Substitutions in a nanobody against an ANR family transcriptional regulator

The target was an ANR family transcriptional regulator from Cedecea neteri: MAKIVEHAARNNFGQYAVGAGRAEREGQWLKAALLWRNAHASARDGACREWAEIRIAFCEKAKSRGWRGSHECQGV

The starting nanobody, numbered sequentially along its chain, was: DVQLQESGGGSVQAGGSLTLSCTASGLTSRDNLMGWYRQAPGKERELIATISNRGAAAYKDSVQGRFIITRDNTGDNTKSTVTLQMNRLKPEDTAVYYCNTLDLIRWTHTWGQGTRVTVSS

Predicted structure:
């Protein structure tokens, strides 16, 4: 069991969620949705999964509607 | 320590409106989400609205179009006020509403004490 693998697994939700937030700010809705899906899979508790679920739905809706982010610097 | 202070709950007739407020202090990073959960009698607590530090809002389908979450960050990013405007309220919206923060760096939830909303038919 390698320590690098263990640390990555323990930190994955936050890293994915921060990355998803950046993608939202840039209007990269597909990327944001994929990152929130990875955050969802990495979540340690139901509360974090719920957050990811709602953000996934928002990002997928934004992508399908072609939103550019009317608040370009206000994604996450 | 993050501190949350909620207000604005009360009783209203169906079709009415209420505004909930939550002031967060002691925020330690900009990488956080704030949101509102609610817990109706006999049901599990559910997340209904989220808002990023930059104001991007997303909602559960059951409140989409009726509820509006907004966020105002003040000073040095250690304080935020989050507001939930609840319109066209239904008896099904009767619940205790909890403000929550999720720190995306530390993965910590901080919960408010809850404010009761009762919607009469």
């Amino acid at each position: 069991m390698a320590k690098i693998v263990e640390h990555a697994a323990r930190n994955n939700f936050g890293q994915y969620a921060v990355g998803a937030g950046r993608a939202e700010r840039e209007g990269q809705w597909l990327k944001a949705a994929l990152l929130w899906r990875n955050a969802h899979a990495s979540a340690r508790d139901g509360a974090c999964r719920e957050w990811a679920e709602i953000r996934i739905a928002f990002c997928e809706k934004a992508k399908s509607r072609g939103w550019r982010g009317s608040h370009e610097c206000q994604g996450v | 320590d993050v501190q949350l202070q909620e207000s604005g709950g009360g009783s209203v007739q169906a079709g009415g409106s209420l505004t909930l407020s939550c002031t967060a202090s002691g925020l330690t990073s900009r990488d956080n989400l704030m949101g509102w959960y609610r817990q109706a009698p006999g049901k599990e607590r559910e997340l209904i609205a989220t808002i990023s530090n930059r104001g991007a809002a997303a909602y559960k389908d059951s409140v989409q179009g009726r509820f509006i979450i907004t966020r105002d960050n003040t000073g040095d990013n250690t304080k935020s006020t989050v507001t939930l405007q609840m319109n066209r309220l239904k008896p099904e919206d009767t619940a205790v509403y909890y403000c929550n923060t999720l720190d995306l760096i530390r993965w910590t939830h901080t919960w408010g004490q809850g404010t009761r909303v009762t919607v009469s038919s």

Nothing was measured in a lab; every structure and every effect came from computational prediction.

The first mutant, S52A+L102W, scored about level with the starting design, which remained the template, the best design so far and the base for the next substitutions. The binder lost a hydroxyl in CDR2 and gained a large aromatic ring in CDR3. Neither version could be placed on the target with confidence, so there were no reliable contacts to compare.

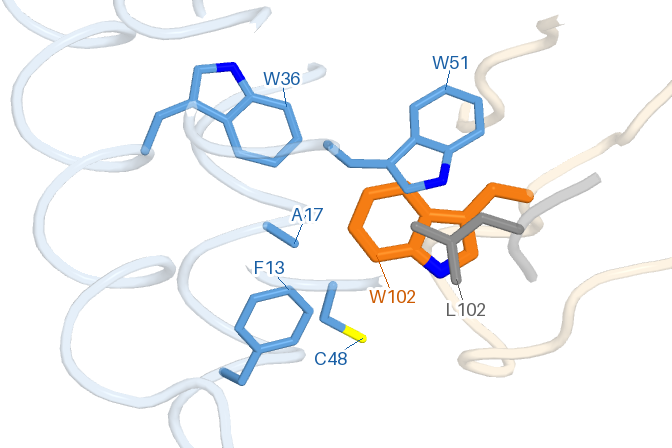
L102W is shown with the old side chain in gray, the new one in orange, and target Phe13, Trp36 and Trp51 in blue. These views use one predicted model apiece and draw its polar contacts as dashes; the text follows the consensus of the predictions, so the two can differ.

L33P+G35R+R54G underperformed in silico and was dropped. It put a rigid proline and a long, positive arginine into CDR1 and removed an arginine from CDR2. The binding mode stayed uncertain, leaving the decline unexplained.

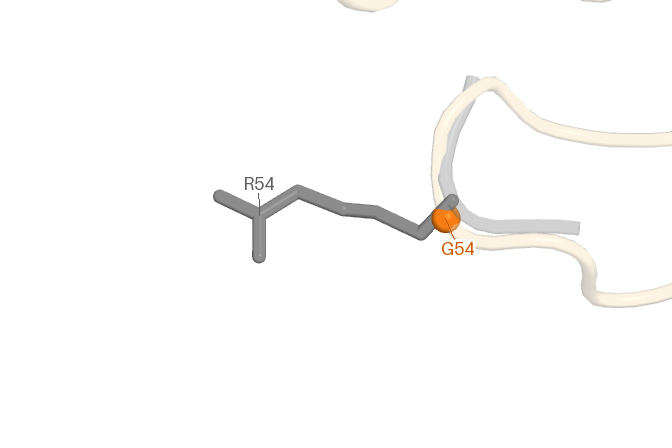
R54G is shown with the old binder laid onto the new pose and no target residue near enough to draw.

D31I+L33V+S52T also scored below the template. Each substitution introduced a beta-branched side chain, and D31I removed a negative charge from CDR1. Without a dependable pose, none could be singled out as the cause.

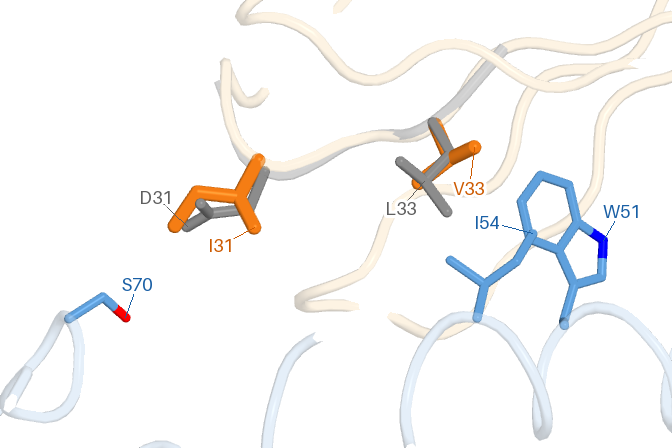
L33V and D31I are shown with target Trp51, Ile54 and Ser70, the old binder laid onto the new pose.

The mutant G35S+R54S+G55A was expected to reduce affinity. Flexible glycines in the binder gave way to small side chains, and its Arg54 became short and neutral, but the modelled complex was still unresolved.

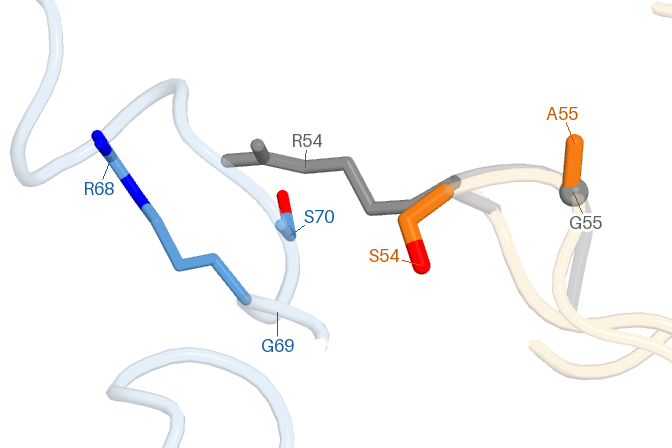
R54S and G55A are shown with target Arg68, Gly69 and Ser70, the old binder laid onto the new pose.

On its own, L33A scored below the template. Trimming this CDR1 leucine to a methyl group was therefore unhelpful in the starting background, although no trustworthy contacts showed why.

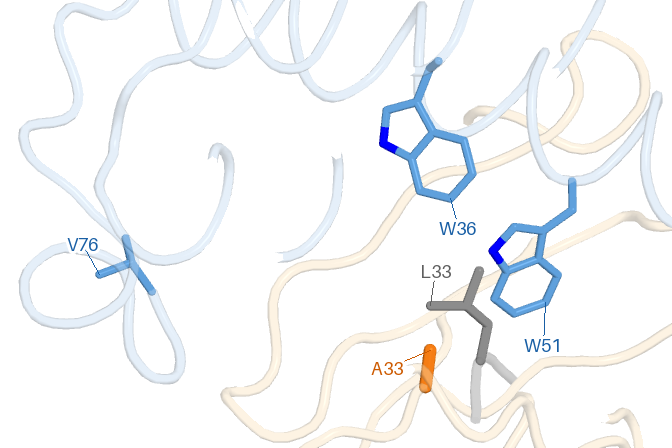
L33A is shown with target Trp36, Trp51 and Val76.

N100W underperformed in silico as well. Exchanging a small polar amide for a bulky indole at the base of CDR3 left the binder without a settled position on the target.

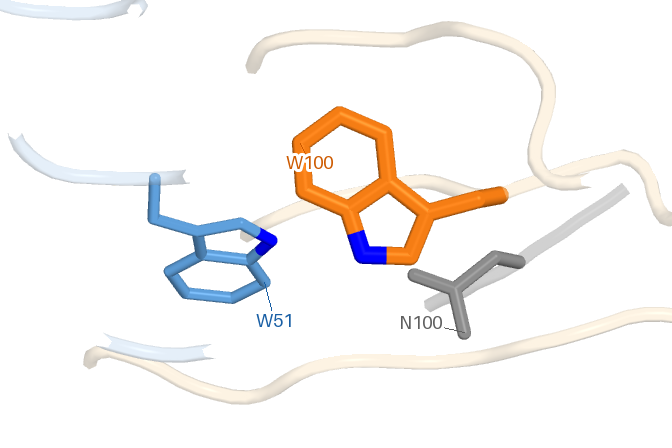
N100W is shown with target Trp51.

With L104F+I105L+H109R, predicted affinity was essentially unchanged. CDR3 gained an aromatic ring, a differently branched aliphatic side chain and a positive charge, yet its placement remained doubtful. The starting design stayed the template.

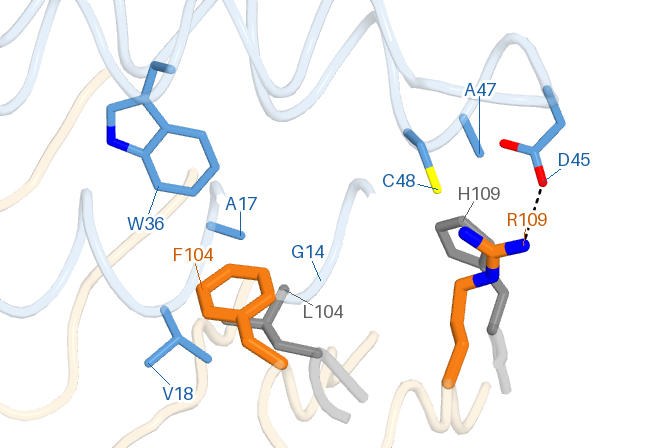
L104F and H109R are shown with target residues including Val18, Trp36, Asp45 and Ala47.

S52T+R54Y scored about the same as the template and was not kept. CDR2 retained a hydroxyl at position 52 and traded a positive charge for an aromatic ring at 54, again without a convincing binding mode.

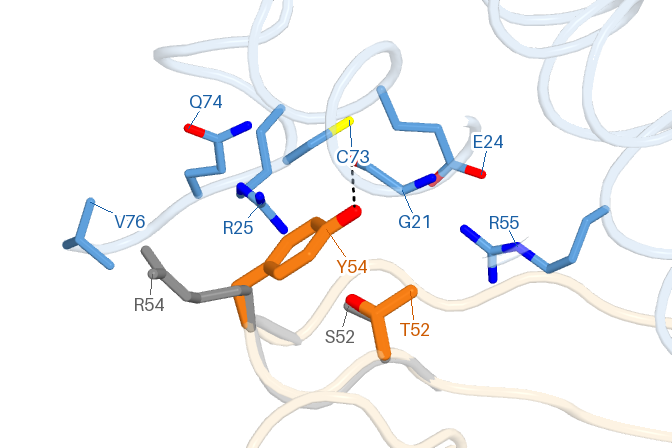
R54Y and S52T are shown with target residues including Glu24, Arg25 and Arg55.

L33G+L104F+W107G outperformed the template in silico by a large margin and replaced it. The binder now had a well-defined pose. Its Phe104 lay against target Ala17, Val18, Trp36 and Trp51, a hydrophobic patch on the helices that suited a nonpolar ring. The new glycines made only glancing contact, Gly33 with target Trp51 and Gly107 with target Phe13, Asp45 and Cys48.

Removing the leucine and tryptophan side chains may have let the loops approach the helices, or glycine may have allowed a backbone shape that was unavailable before. No substitution could take the credit alone. L104F had already appeared in a mutant that brought no gain, and the decline with L33A argued against a simple rule that smaller was better at position 33.

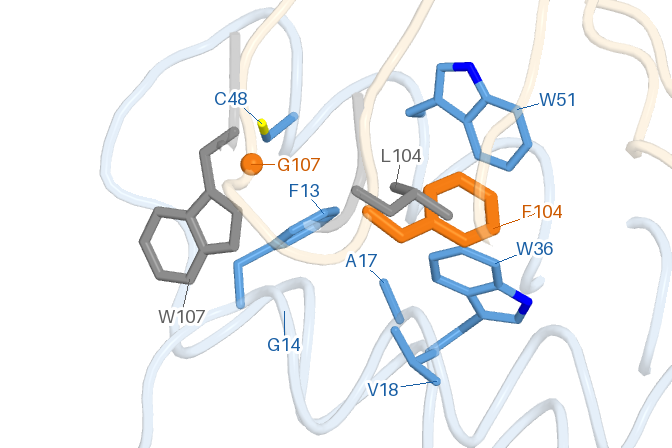
L104F and W107G are shown with target residues including Phe13, Ala17, Val18, Trp36 and Trp51.

A58K+Y59W scored far below the new template. In CDR2, Ala58 had rested against target Phe58. The lysine reached both Ile54 and Phe58 of the target but brought its positive charge close to target Lys61. Binder Tyr59 had only grazed target Ile54, and the tryptophan found no lasting partner. The backbone hydrogen bond between framework Leu47 and target Glu50 also disappeared. Charge repulsion and this lost bond plausibly contributed, though the effects of the two substitutions could not be separated.

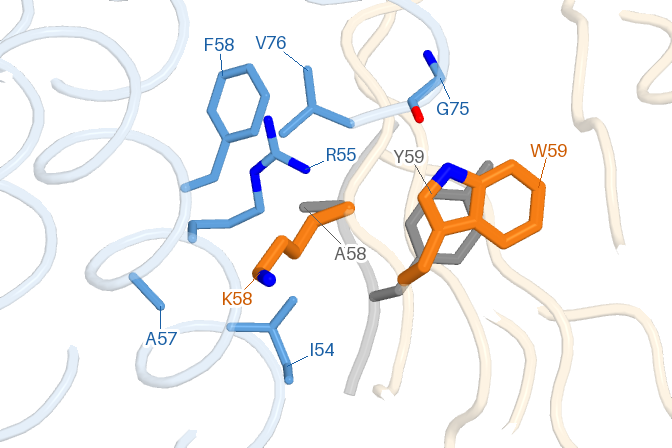
A58K and Y59W are shown with target residues including Ile54, Arg55 and Phe58.

T50F was expected to reduce affinity sharply. In the template, CDR2 Thr50 sat against target Trp51 and hydrogen bonded to target Arg55, whereas the mutant could no longer be placed reliably. Phenylalanine had no hydroxyl to offer the arginine, and its ring was probably too large for this closely fitted spot.

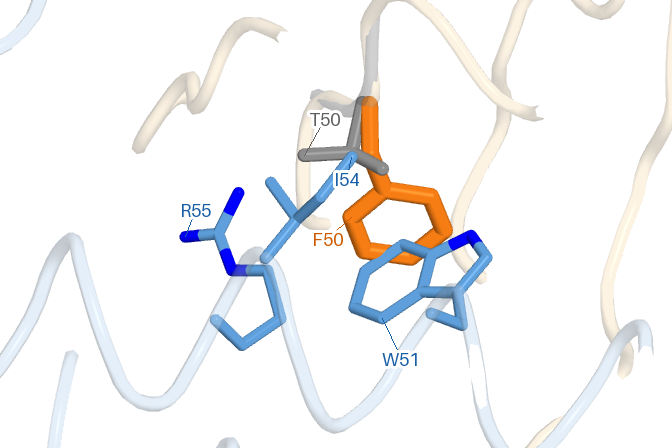
T50F is shown with target Trp51, Ile54 and Arg55, the mutant laid onto the template's pose.

R54K+A58R underperformed heavily in silico. Binder Arg54 had lain against target Arg25 despite their like charges, and the lysine kept that packing. Binder Arg58 preserved the alanine's contact with target Phe58 and formed a salt bridge with target Glu24, but it also pressed against the positive target Arg55.

Elsewhere, the binder lost the salt bridge from Asp31 to target Arg22, along with the packing of Ala56 against target Phe58 and of Phe104 against target Val18. New packing between binder Leu102 and target Cys48, and a hydrogen bond from binder His109 to target Asp45, did not compensate. Together with the earlier lysine, this suggested that long positive side chains fitted poorly at position 58, although neither was tested alone.

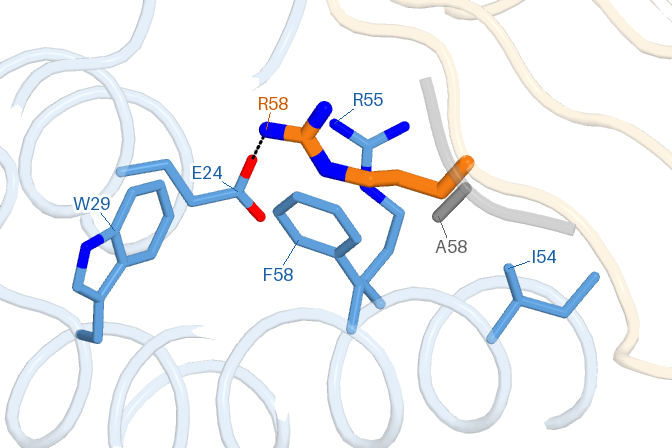
A58R is shown with target residues including Glu24, Arg55 and Phe58.

T50S+R54G scored above the template and took its place. Binder Ser50 kept the threonine's contact with target Trp51 and its hydrogen bond to target Arg55, while adding packing against target Ile54 and a backbone hydrogen bond to that same arginine. Binder Gly54 made no persistent contact, but it ended the close approach of Arg54 to target Arg25. Farther away, binder His109 gained a hydrogen bond to the backbone of target Cys48, and framework Trp111 settled against target Ala47, although binder Arg30 now came near the like charge of target Arg25.

A smaller hydroxyl side chain may have seated CDR2 more snugly, and losing the arginine may have eased repulsion. Their shares were unknown, and R54G had earlier belonged to a mutant that scored below the starting design.

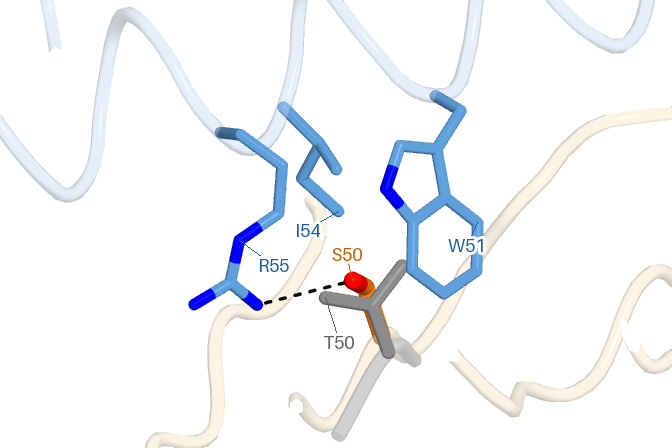
T50S is shown with target Trp51, Ile54 and Arg55.

I51W was expected to reduce affinity and was discarded. The CDR2 isoleucine had only brushed target Trp51 and Arg55, and the new tryptophan lay against target Gln74 instead. Binder Ser52 gained packing and a hydrogen bond with target Arg55, and binder Asn53 hydrogen bonded to the backbone of target Ala17. However, binder Asp31 lost its salt bridges to target Arg22 and Arg25. The bulky ring seemed to have shifted the loops, gaining local contacts at the expense of more valuable charge pairing in CDR1, even though the unfavorable approach of binder Arg30 to target Arg25 vanished too.

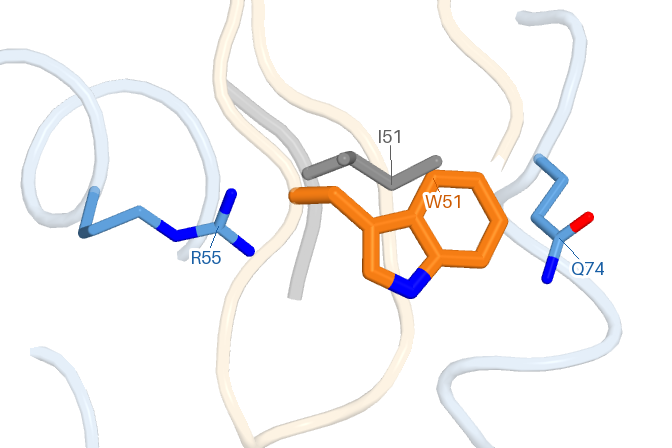
I51W is shown with target Arg55 and Gln74.

The mutant D31I+G54K scored far below the template. Binder Asp31 had packed against target Val18 while pairing with target Arg22 and Arg25. Isoleucine could not form those salt bridges and scarcely reached the valine. Binder Lys54 lay against target Arg25, where the glycine had made no stable contact. Binder Ala58 gained packing with target Arg55, but framework Tyr37 lost its packing with target Ala47, as did binder Ser50 with target Ile54. Removing a negative charge and adding a positive one beside the target's arginines was the likely problem.

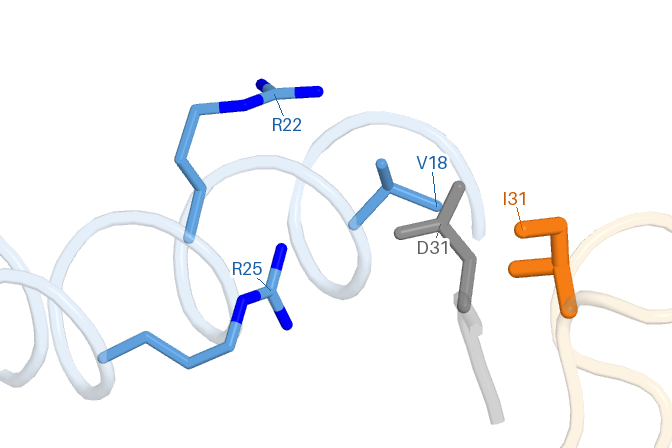
D31I is shown with target Val18, Arg22 and Arg25.

I105L was expected to enhance affinity, and this mutant became the template. In CDR3, Ile105 had only skimmed target Arg10, Gly14 and Val18, whereas leucine packed against Val18. Since the two side chains had the same size and similar hydrophobicity, the gain probably came from shape, with the branch moved one carbon farther from the backbone. The same substitution had been part of a neutral mutant earlier, when there may have been no settled interface for it to refine.

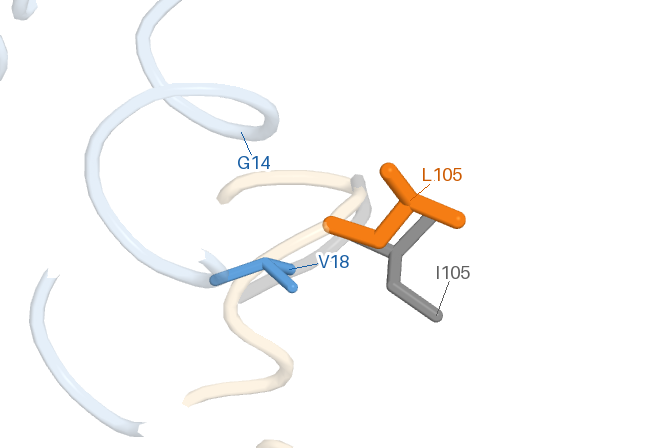
I105L is shown with target Gly14 and Val18.

A56D+F104L performed on a par with the template in silico and was not carried forward. Binder Asp56 kept the alanine's backbone hydrogen bond to target Arg55 and its packing against target Phe58, though its charge came near target Glu24. Binder Leu104 still touched target Ala17 and Val18 but lacked the phenylalanine's packing with target Trp36 and Trp51. Binder Arg30 also stopped packing against target Arg25. Unless the two substitutions offset each other, the aromatic ring at 104 was less essential than its contacts suggested.

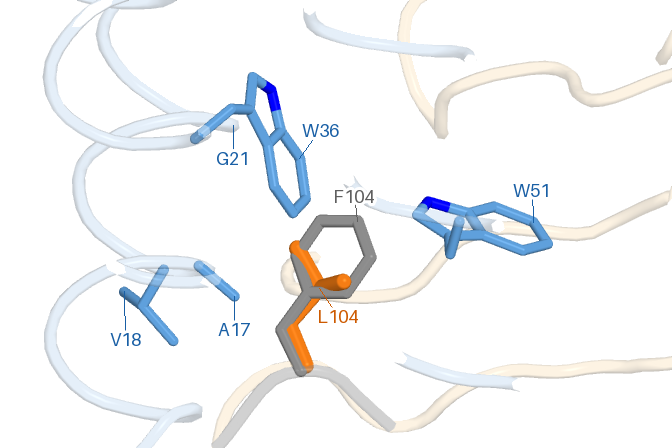
F104L is shown with target residues including Ala17, Val18, Trp36 and Trp51.

The best design overall carried L33G+T50S+R54G+L104F+I105L+W107G. It scored far above the starting nanobody and had a confidently predicted interface.

Its sequence was: DVQLQESGGGSVQAGGSLTLSCTASGLTSRDNGMGWYRQAPGKERELIASISNGGAAAYKDSVQGRFIITRDNTGDNTKSTVTLQMNRLKPEDTAVYYCNTLDFLRGTHTWGQGTRVTVSS

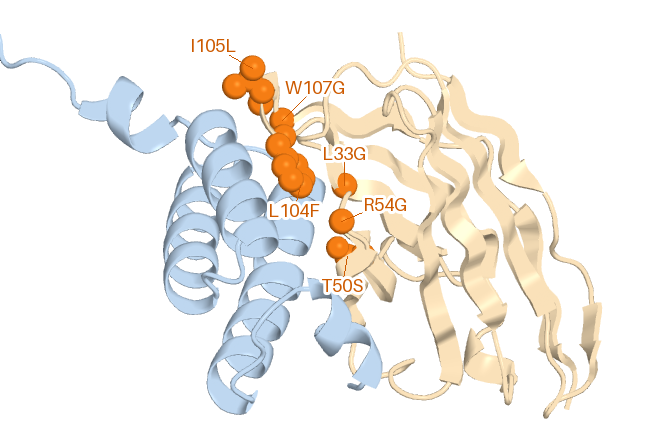
The whole final complex is shown with the target in pale blue, the binder in pale orange, and the side chains that differ from the start as orange spheres.

Taken together, the predictions favored a binder that covered the target's hydrophobic helical surface with nonpolar CDR3 side chains. Binder Leu102 met target Phe13 and Trp51, Phe104 spanned target Ala17, Val18, Trp36 and Trp51, and Leu105 met target Val18. Leucine was preferred to isoleucine at 105, while 104 appeared to accept phenylalanine or leucine. The framework extended this surface. Its Tyr37 and Trp111 joined CDR3 His109 around target Ala47, and its Leu47 lay against target Glu50, Trp51 and Ile54, though these framework positions were never varied.

Around that core, the predictions favored polar partners for the target's arginines: an aspartate at binder position 31 for target Arg22 and Arg25, and a small hydroxyl side chain at 50 for target Arg55. Alanines at binder positions 56 and 58 sufficed to cover target Phe58. Glycines at 33, 54 and 107 belonged to the favored combinations, although none was tested alone. The changes to avoid, by these predictions, were bulky aromatics at binder positions 50 and 51 and, on the evidence of combined substitutions, loss of the negative charge at 31 and long positive side chains at 54 or 58, where the target already presented positive charges of its own.